Mutating a nanobody against a DUF2218 domain protein

The target, a DUF2218 domain-containing protein from Mycolicibacterium: MATETISTARVVTKRAPRYGKQLVSHLSRRSVGHWDPDTSTGTLNMSGGAAHVTLTSTVEALLLEIRAADTDIANYEDVLGRHLVRFADRDELHVQWERSDGTTGTAQ

The starting nanobody: QVQLQESGGGLVQAGGSLRLSCVASGRTSGLNPMVWFRQAPGKERKFVAAISGHFTIYAESVKGRFTISRDNAKNTVHLQMNSLKPEDTAVYYCHSVDSSRIKSYWGKGTQVTVSS

Structure prediction before any mutation:
Amino acid sequence: MATETISTARVVTKRAPRYGKQLVSHLSRRSVGHWDPDTSTGTLNMSGGAAHVTLTSTVEALLLEIRAADTDIANYEDVLGRHLVRFADRDELHVQWERSDGTTGTAQ
Amino acid sequence: QVQLQESGGGLVQAGGSLRLSCVASGRTSGLNPMVWFRQAPGKERKFVAAISGHFTIYAESVKGRFTISRDNAKNTVHLQMNSLKPEDTAVYYCHSVDSSRIKSYWGKGTQVTVSS
């Protein structure tokens, strides 16, 4: 049985609400997602509930959280991180994930 | 069902401090992030601070003065507000999301009034 792990990342960018909205919009084509423009927050339910993602943004940073099985968490980190880096190409972002079990997450 | 309840607001002189609390009750596992917003009369609701995992984010107008922290054992988030200014006068709202149910929650708010 897989144990649920939480992985979080903080991405400093002046375009956090823009990238957060874009990420939710893009991934909602194959997931269930919602973006709230009044609070600049979003959610995704990916792979039929296998991963749950929250996004919280301000004008200066984007916080991402993934909840998924420990056996899958690295893949979801990679999906979210690679898309974000691609959307924000000119910002040259780096994403470092930190996991609730104390292990180092992946990076993109 | 989740409920968020803010407390700790009140009237304070400029330069003073207040500590707000937001207690979550009900099925609270999976609530993340925990966020403070504020709304001044006639203005839009604005982001103040958030905590997710070990990360914190602050609005520029409160950096260095406000500190957000979380006590997971008590399902409580705090906002320590120091060096308060009249511009900090607002209703402060606690907000969170449960991504497993794709649902967001708001508290009813607590009034903070900073007199000059």
């Amino acid at each position: 049985m897989a144990t649920e792990t939480i992985s979080t990342a903080r991405v400093v960018t002046k375009r956090a609400p823009r990238y957060g909205k874009q990420l939710v919009s893009h991934l909602s084509r194959r997931s269930v997602g919602h973006w709230d423009p009044d609070t600049s927050t979003g959610t995704l339910n990916m792979s039929g509930g296998a991963a749950h993602v929250t996004l919280t943004s301000t004008v200066e940073a984007l916080l991402l959280e993934i909840r998924a099985a420990d056996t899958d968490i690295a893949n979801y980190e990679d999906v979210l991180g690679r898309h974000l880096v691609r959307f924000a190409d000119r910002d040259e972002l780096h994403v470092q994930w930190e996991r609730s079990d104390g292990t180092t997450g992946t990076a993109q | 069902q989740v409920q968020l309840q803010e407390s700790g607001g009140g009237l304070v002189q400029a330069g003073g401090s207040l500590r707000l609390s937001c207690v979550a009750s009900g099925r609270t596992s999976g609530l993340n992030p925990m966020v403070w917003f504020r709304q001044a009369p006639g203005k839009e609701r604005k982001f103040v601070a958030a905590i997710s995992g070990h990360f914190t984010i602050y609005a520029e107008s409160v950096k260095g003065r406000f500190t957000i922290s979380r006590d997971n054992a008590k399902n409580t988030v705090h906002l320590q507000m120091n060096s308060l200014k009249p511009e900090d006068t607002a209703v402060y709202y606690c907000h969170s999301v449960d991504s497993s149910r794709i649902k967001s929650y708001w508290g009813k708010g607590t009034q903070v009034t900073v007199s000059s």

The site lies mostly on target strands, where threonines, including Thr43, Thr54 and Thr56, sit alongside Leu63 and charged residues such as Glu4, Glu65, Arg67 and Glu98. Loops add Thr39 and Thr58 to Glu60. All structures and binding effects here are predicted by computation, not measured. Residues are numbered sequentially along each chain, without an antibody numbering scheme. Mutations are always in the nanobody, and each candidate is made from and compared with the incumbent, the best design so far.

1. I102E swaps a hydrophobic CDR3 residue for an acid. The starting nanobody cannot be placed reliably on the target, so Ile102 has no known partners. Is the mutation predicted to improve or worsen binding? It worsens it, and the starting design stays. The candidate's placement is also uncertain, so no contact explains the result.

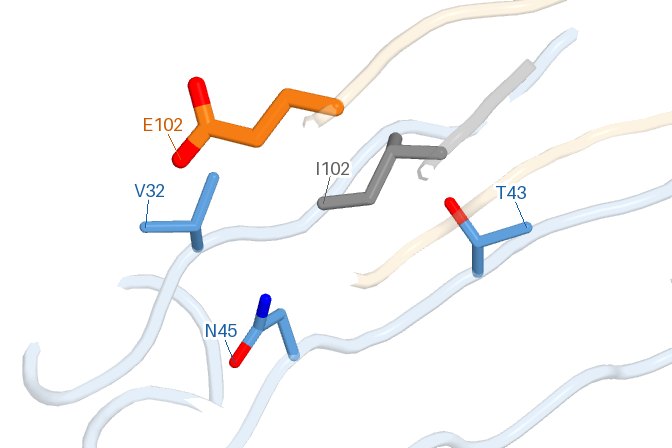
I102E near target Val32, Thr43 and Asn45, with the old side chain in gray, the new one in orange and target residues in blue. These views use one predicted model apiece and draw its polar contacts as dashes; only those that persist from model to model count as bonds in the text.

2. I57V/V97L/S99G shortens a CDR2 side chain, lengthens one in CDR3 and removes another nearby, all at positions with no established contacts. Does it confer better predicted recognition? Yes, and it becomes the incumbent, now with a defined pose. Val57 rests on target Thr58, Glu60 and Leu63, Leu97 lies on target Thr41, Thr43 and Thr54, and Gly99 skims the strands. Threonine methyl groups plausibly welcome aliphatic partners, but no single mutation can take the credit.

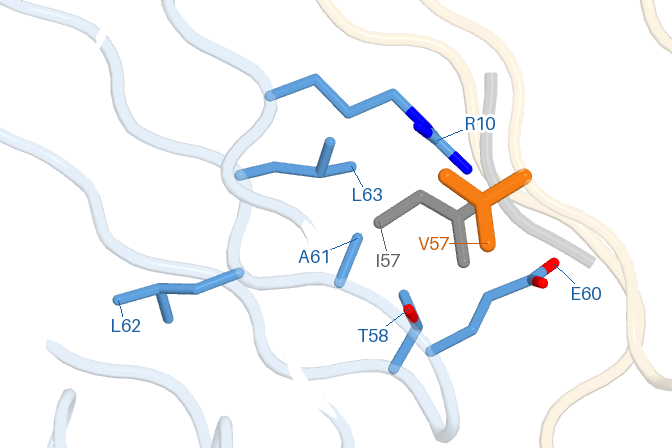
I57V, with target residues including Thr58, Glu60 and Leu63.

3. V57A/Y58H/G99S alters Val57, with its contacts to target Thr58, Glu60 and Leu63, along with Tyr58, which grazes target Glu60, and Gly99, which skims the strands. Should we expect a boost in binding? No, expect little change; the incumbent stays. Ala57 keeps only target Thr58 and His58 has no lasting partner, while Ser99 meets target Thr43 and His52 and the nanobody's Pro33 gains target Thr54. Losses and gains may cancel.

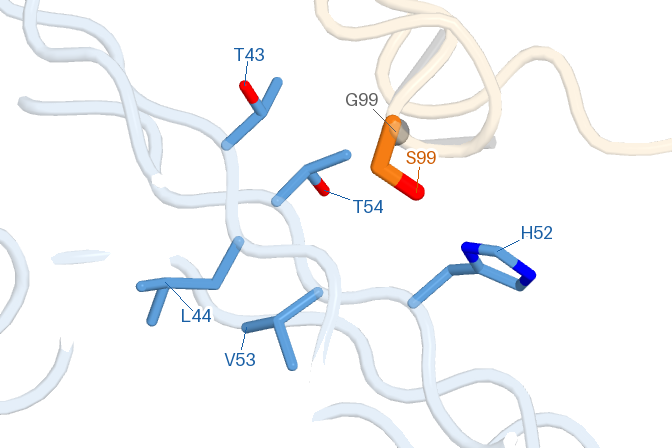
G99S among target Thr43, Leu44, His52, Val53 and Thr54.

4. H54R replaces a CDR2 histidine that only brushes target Glu98. Is this candidate predicted to bind worse than the incumbent? No, it does better and takes over. Arg54 forms a salt bridge with Glu98, and the nanobody's Ile102 picks up target Leu44. Arginine's longer reach and dependable positive charge probably suit the acid better than a mostly uncharged histidine does.

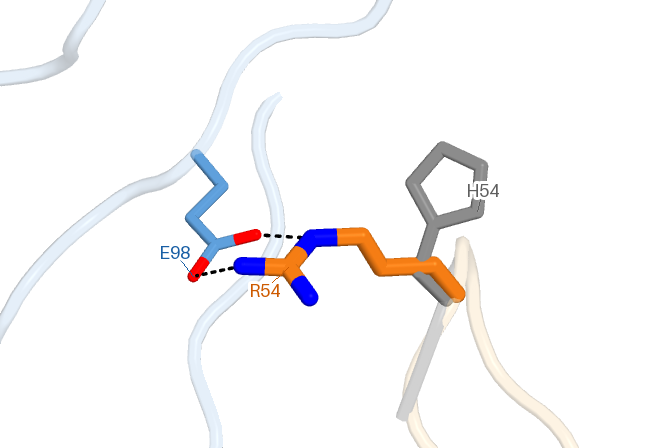
H54R beside target Glu98.

5. S104H enlarges a CDR3 serine with no lasting target contact. How would you summarise the predicted effect on binding? It is essentially unaltered, and the mutation is not kept. His104 lies against target Asp36 and hydrogen-bonds to it, and CDR2 gains contacts with target Arg10. However, the nanobody's Phe37 loses target Thr39, and its Ile102 loses target Val32 and Leu44, which may offset those gains.

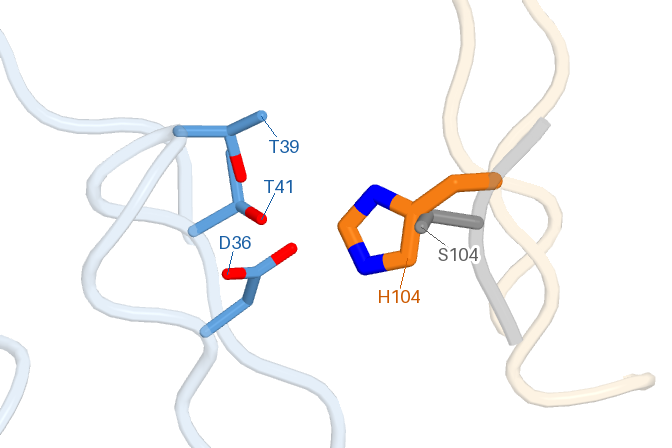
S104H near target Asp36, Thr39 and Thr41.

6. P33R/Y58E/L97P/K103T touches all three CDRs. Pro33 sits against target Thr56 and Leu97 against target Thr41, Thr43 and Thr54, while Tyr58 and Lys103 graze target Glu60 and Thr43, respectively. Does predicted binding improve or worsen? It worsens greatly, and the candidate is dropped. No reliable pose remains. Proline at 97 could distort CDR3 and sacrifice leucine's packing, and Glu58 could repel target Glu60, but the causes cannot be separated.

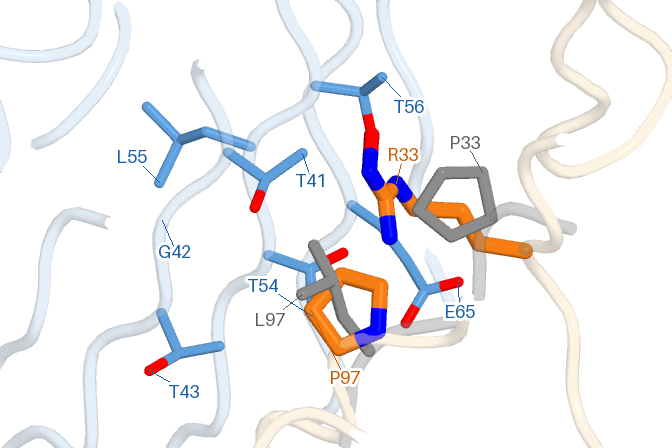
P33R and L97P, with target residues including Thr41, Thr43, Thr54, Thr56 and Glu65.

7. S52V changes a CDR2 serine in glancing contact with target Thr8, Leu63 and Glu65. Does it improve recognition in the model? Yes, by a large margin, making it the new incumbent. Val52 nestles against Leu63, and this hydrophobic pairing is the likely reason. The nanobody also adjusts elsewhere: Asn32 trades target Thr54 and Glu65 for a hydrogen bond to target Arg67, Pro33 meets target Glu65, and His95 meets target Thr39.

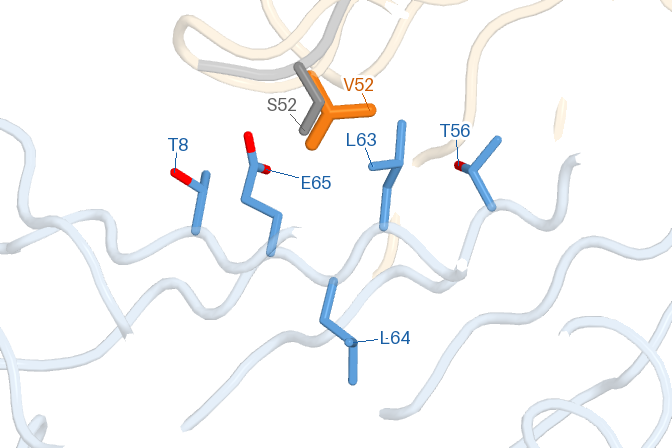
S52V, with target residues including Thr8, Leu63 and Glu65.

8. M34V shortens a CDR1 residue that has no steady partner on the target. Should we expect stronger binding? No, expect about the same, so Met34 stays. Val34 makes no steady contact either. Nearby, the nanobody's Ser29 takes over the hydrogen bond to target Arg67, and its Asn32 returns to target Glu65, apparently an even exchange.

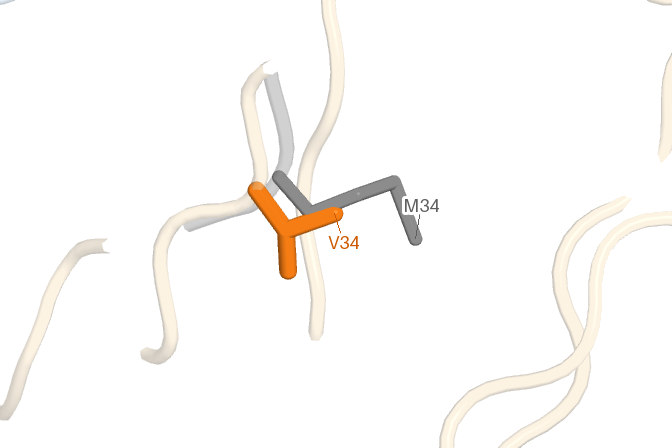
M34V, with no target residue close enough to be drawn.

9. R54H/L97E/G99S changes Arg54, which pairs with target Glu98, Leu97, which covers target Thr41 and Thr54, and Gly99, which hovers over the strands. Is predicted binding worse than the incumbent's? Yes, far worse, and the candidate is discarded. It can no longer be placed with confidence. Losing the salt bridge while putting a charge in leucine's place probably explains more than Ser99, which appeared in the neutral candidate 3.

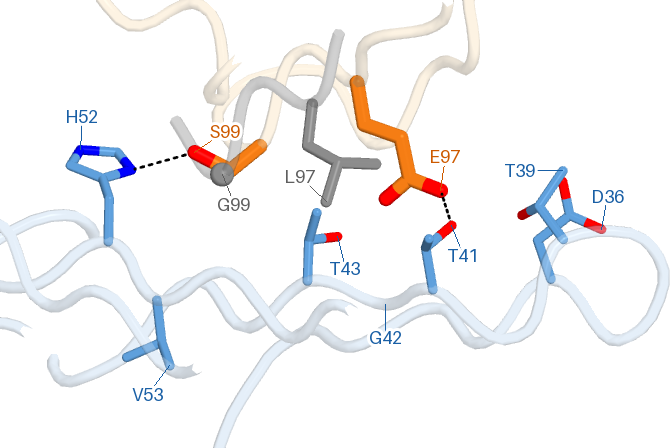
L97E and G99S, with target residues including Thr41, Thr43, His52 and Val53.

10. P33R/G53H/H95L replaces Pro33 in CDR1, lying on target Thr54 and Glu65, Gly53 in CDR2, just reaching target Thr8 and Glu65, and His95 in CDR3, lying on target Thr39. What is the predicted consequence for binding? It is sharply reduced, and the incumbent stands. Yet Arg33 forms a salt bridge with target Glu65, His53 contacts target Ile6, Thr8 and Glu65, and Leu95 keeps target Thr39. Hydrogen bonds to target Arg67 and Asn45 disappear. The added bulk may shift the loops, though the contacts do not clearly explain so large a fall.

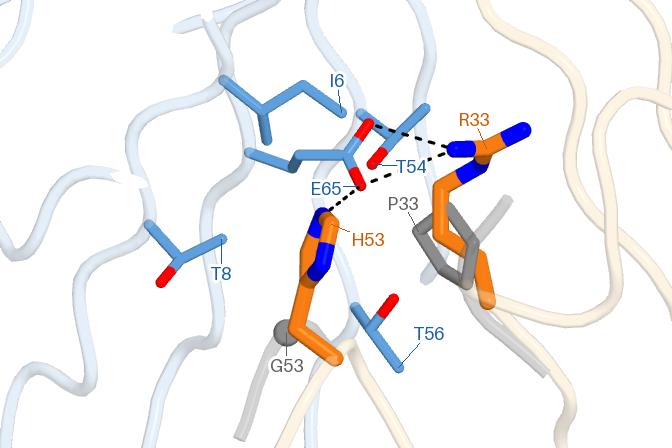
P33R and G53H near target Ile6, Thr8, Thr54, Thr56 and Glu65.

11. G53R/F55Y/S100M/I102F enlarges residues in CDR2 and CDR3. Gly53 brushes target Thr8 and Glu65, and Phe55 covers target Thr8, Ala9, Arg10 and Glu98. Ser100 touches target His52 and hydrogen-bonds through its backbone to target Asn45, while Ile102 spans target Val32, Gly33 and Thr43 to Asn45. Is binding predicted to improve or worsen? It worsens severely, so nothing is kept. The pose becomes uncertain, perhaps through crowding, with no one mutation shown to be responsible.

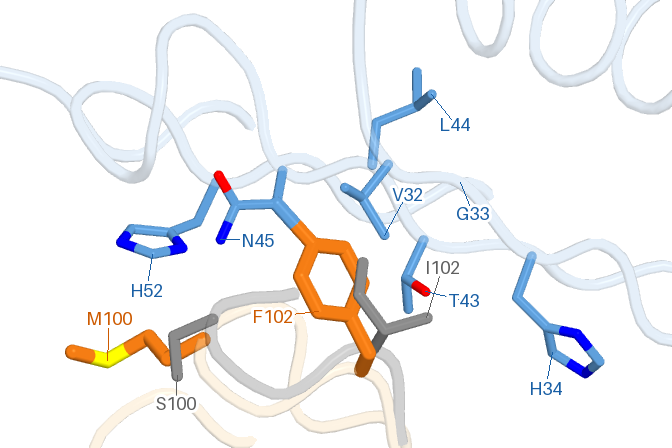
I102F and S100M, with target residues including Val32, Thr43, Asn45 and His52.

12. I102E returns, now in a design where Ile102 lies across target Val32, Gly33, Thr43, Leu44 and Asn45. Does it confer better predicted recognition here? No, recognition worsens and the incumbent holds. Glu102 touches and hydrogen-bonds to target Asn45 but gives up the rest of the patch, and the nanobody's Ser100 loses its bond to Asn45. In this setting, the polar contact seems not to repay the lost packing.

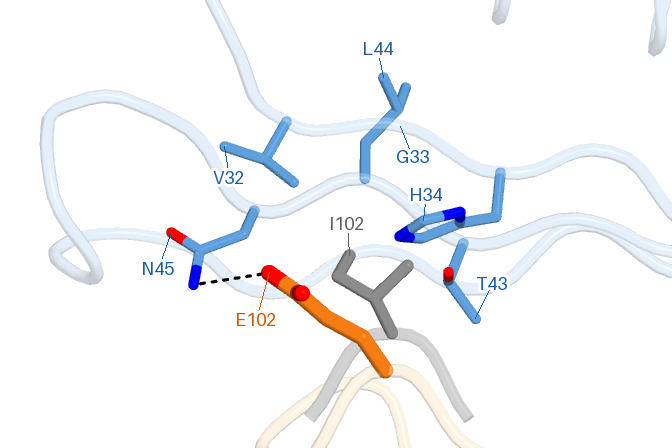
I102E, with target residues including Val32, Gly33, Thr43, Leu44 and Asn45.

13. R54H/L97V/S100V changes the partners of target Glu98 (Arg54), Thr41 and Thr54 (Leu97), and Asn45 and His52 (Ser100). Should we expect a boost? No, expect a steep decline; the candidate is set aside. His54 has no stable contact, Val97 sits on target Thr43 and Thr54, and Val100 keeps target His52 without the backbone bond. Candidate 4 suggests that the missing salt bridge accounts for part of the loss.

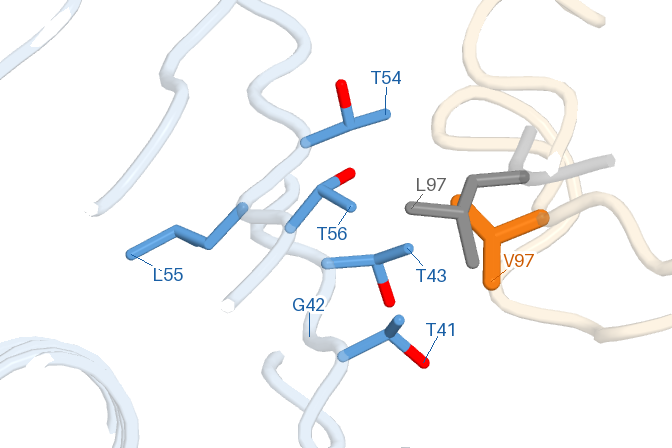
L97V, with target residues including Thr41, Thr43 and Thr54.

14. G99F puts an aromatic ring where CDR3 passes lightly over target Thr43 to Asn45 and His52 to Thr54. Is it predicted to bind worse than the incumbent? Yes, much worse, so Gly99 stays. Phe99 contacts target His52, Val53, Thr54 and Arg67, but the nanobody's Asn32, Pro33 and Ser100 lose their links to target Arg67, Glu65 and Asn45, respectively. The space apparently fits glycine or serine, while a ring displaces its neighbours.

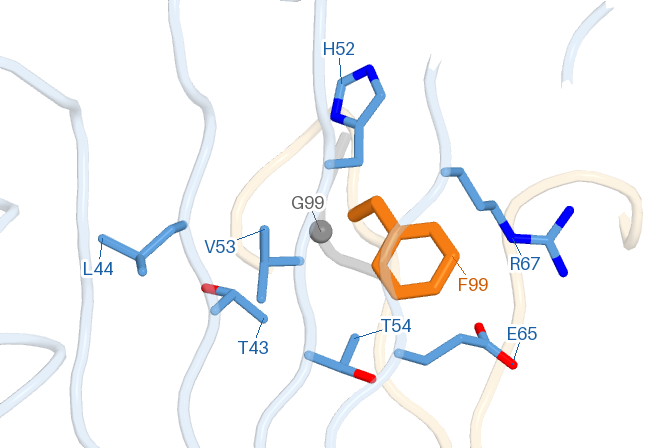
G99F, with target residues including His52, Val53, Thr54 and Arg67.

15. L31V/A50L/V52I/G99E alters Leu31, which grazes target Arg67, Ala50, which grazes target Thr56 and Leu63, Val52, seated on that same leucine, and Gly99 over the strands. How would you summarise the predicted binding? It is greatly reduced, and the incumbent remains. No dependable pose emerges. Extra bulk around target Leu63 or a charge in the tight space at 99 could each be responsible.

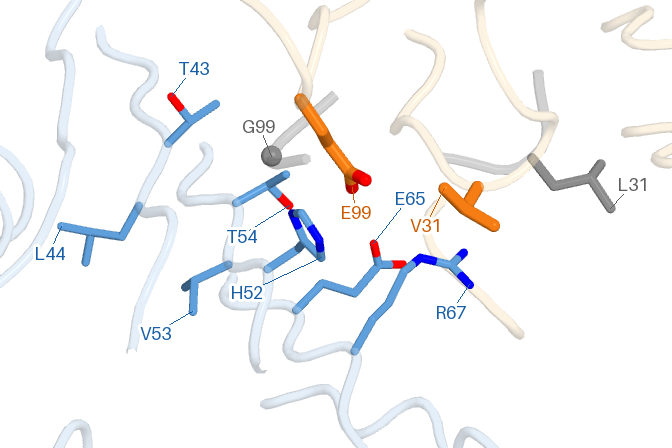
G99E and L31V, with target residues including Thr43, His52, Thr54, Glu65 and Arg67.

16. L97I moves the branch point of the side chain resting on target Thr41 and Thr54. Does it improve or worsen predicted binding? It worsens it greatly, and Leu97 is retained. Ile97 holds Thr41 but loses Thr54, CDR1 contacts rearrange, and the nanobody's Ile102 leaves target Gly33. Branching next to the backbone may fit this spot poorly, so hydrophobicity alone seems insufficient.

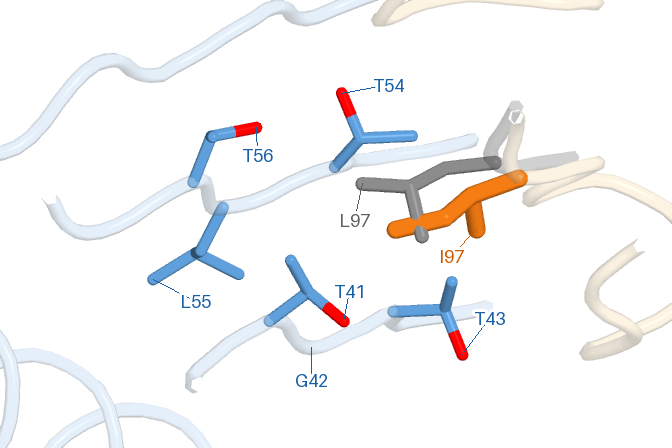
L97I, with target residues including Thr41, Thr43 and Thr54.

17. L31T/S100R/I102E/S104H changes Leu31, which brushes target Arg67, Ser100, which engages target Asn45 and His52, Ile102, which covers the patch around target Val32 and Leu44, and the unpartnered Ser104. Does it confer better predicted recognition? Yes, and all of these mutations are carried forward. Thr31 takes over from the nanobody's Asn32 in hydrogen-bonding to target Arg67. Arg100 forms a salt bridge with target Glu4 while keeping His52, Glu102 hydrogen-bonds to target Asn45, and His104 rests on target Asp36. Since I102E alone was unfavourable and S104H neutral, Thr31 or Arg100 may drive the gain, or the mutations may cooperate.

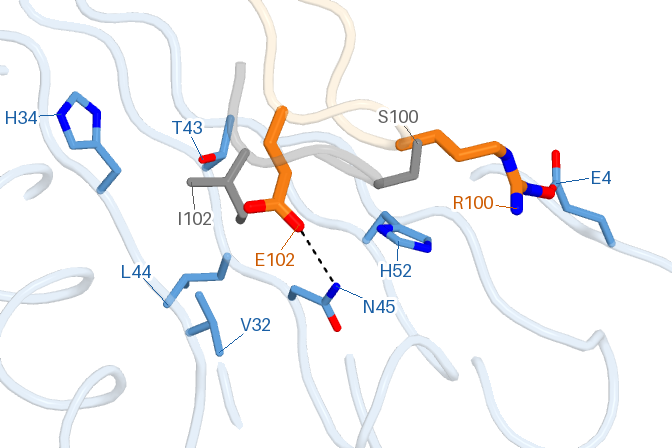
I102E and S100R, with target residues including Glu4, Val32, Asn45 and His52.

18. P33Q replaces the CDR1 proline lying against target Thr54 and Glu65. Should we expect a boost in binding? No, expect no real change, and Pro33 stays. Gln33 hydrogen-bonds to target Thr56 and the nanobody's Asn32 to target Glu65, while its Thr31 loses target Arg67. These exchanges appear to balance.

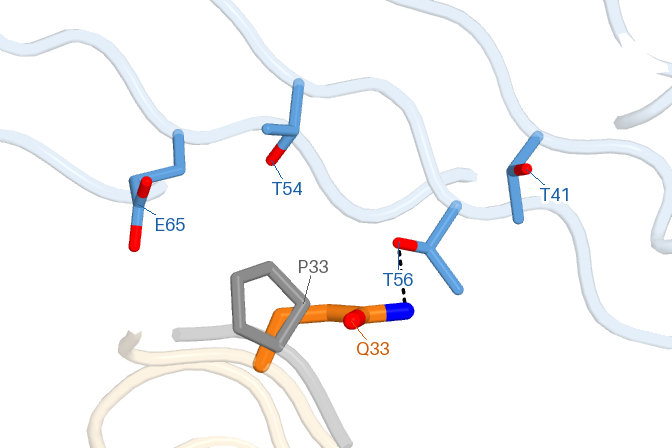
P33Q near target Thr41, Thr54, Thr56 and Glu65.

The best design overall is candidate 17, which has a confidently modelled interface and is predicted to bind far better than the start. It carries L31T/S52V/H54R/I57V/V97L/S99G/S100R/I102E/S104H.

Its sequence: QVQLQESGGGLVQAGGSLRLSCVASGRTSGTNPMVWFRQAPGKERKFVAAIVGRFTVYAESVKGRFTISRDNAKNTVHLQMNSLKPEDTAVYYCHSLDGRREKHYWGKGTQVTVSS

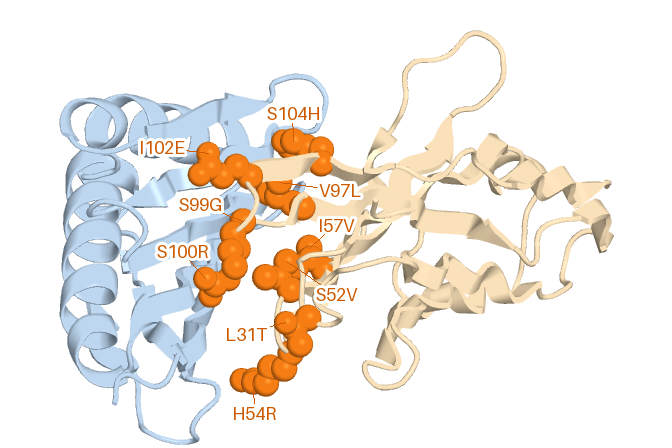
The whole final complex, with the target in pale blue, the nanobody in pale orange and side chains that differ from the start as orange spheres.

The predictions favor closely fitting hydrophobic side chains on the target's strands, supported by well-placed charges. The clearest evidence is for nanobody Val52 against target Leu63, Arg54 paired with target Glu98, Leu97 on the target's threonines, and a small residue at 99. Phe55 covers target Thr8 to Arg10, and Val57 meets target Thr58, Glu60 and Leu63. The framework contributes too, with Phe37 and Trp106 on target Thr39, Phe47 on target Thr58 and Val59, and Lys63 paired with target Glu60. Polar residues at 31, 100, 102 and 104 engage target Arg67, Glu4, Asn45 and Asp36, respectively, but are favored only as a set.

Nanobody position 34 accepts valine, and position 33 accepts proline or glutamine. The predictions argue against isoleucine at 97, a ring at 99, histidine at 54 and glutamate at 102 on its own. Arginine at 33 and larger residues at 53 are also suspect, though they appear only alongside other mutations. A new contact seems to help only when it outweighs what it displaces.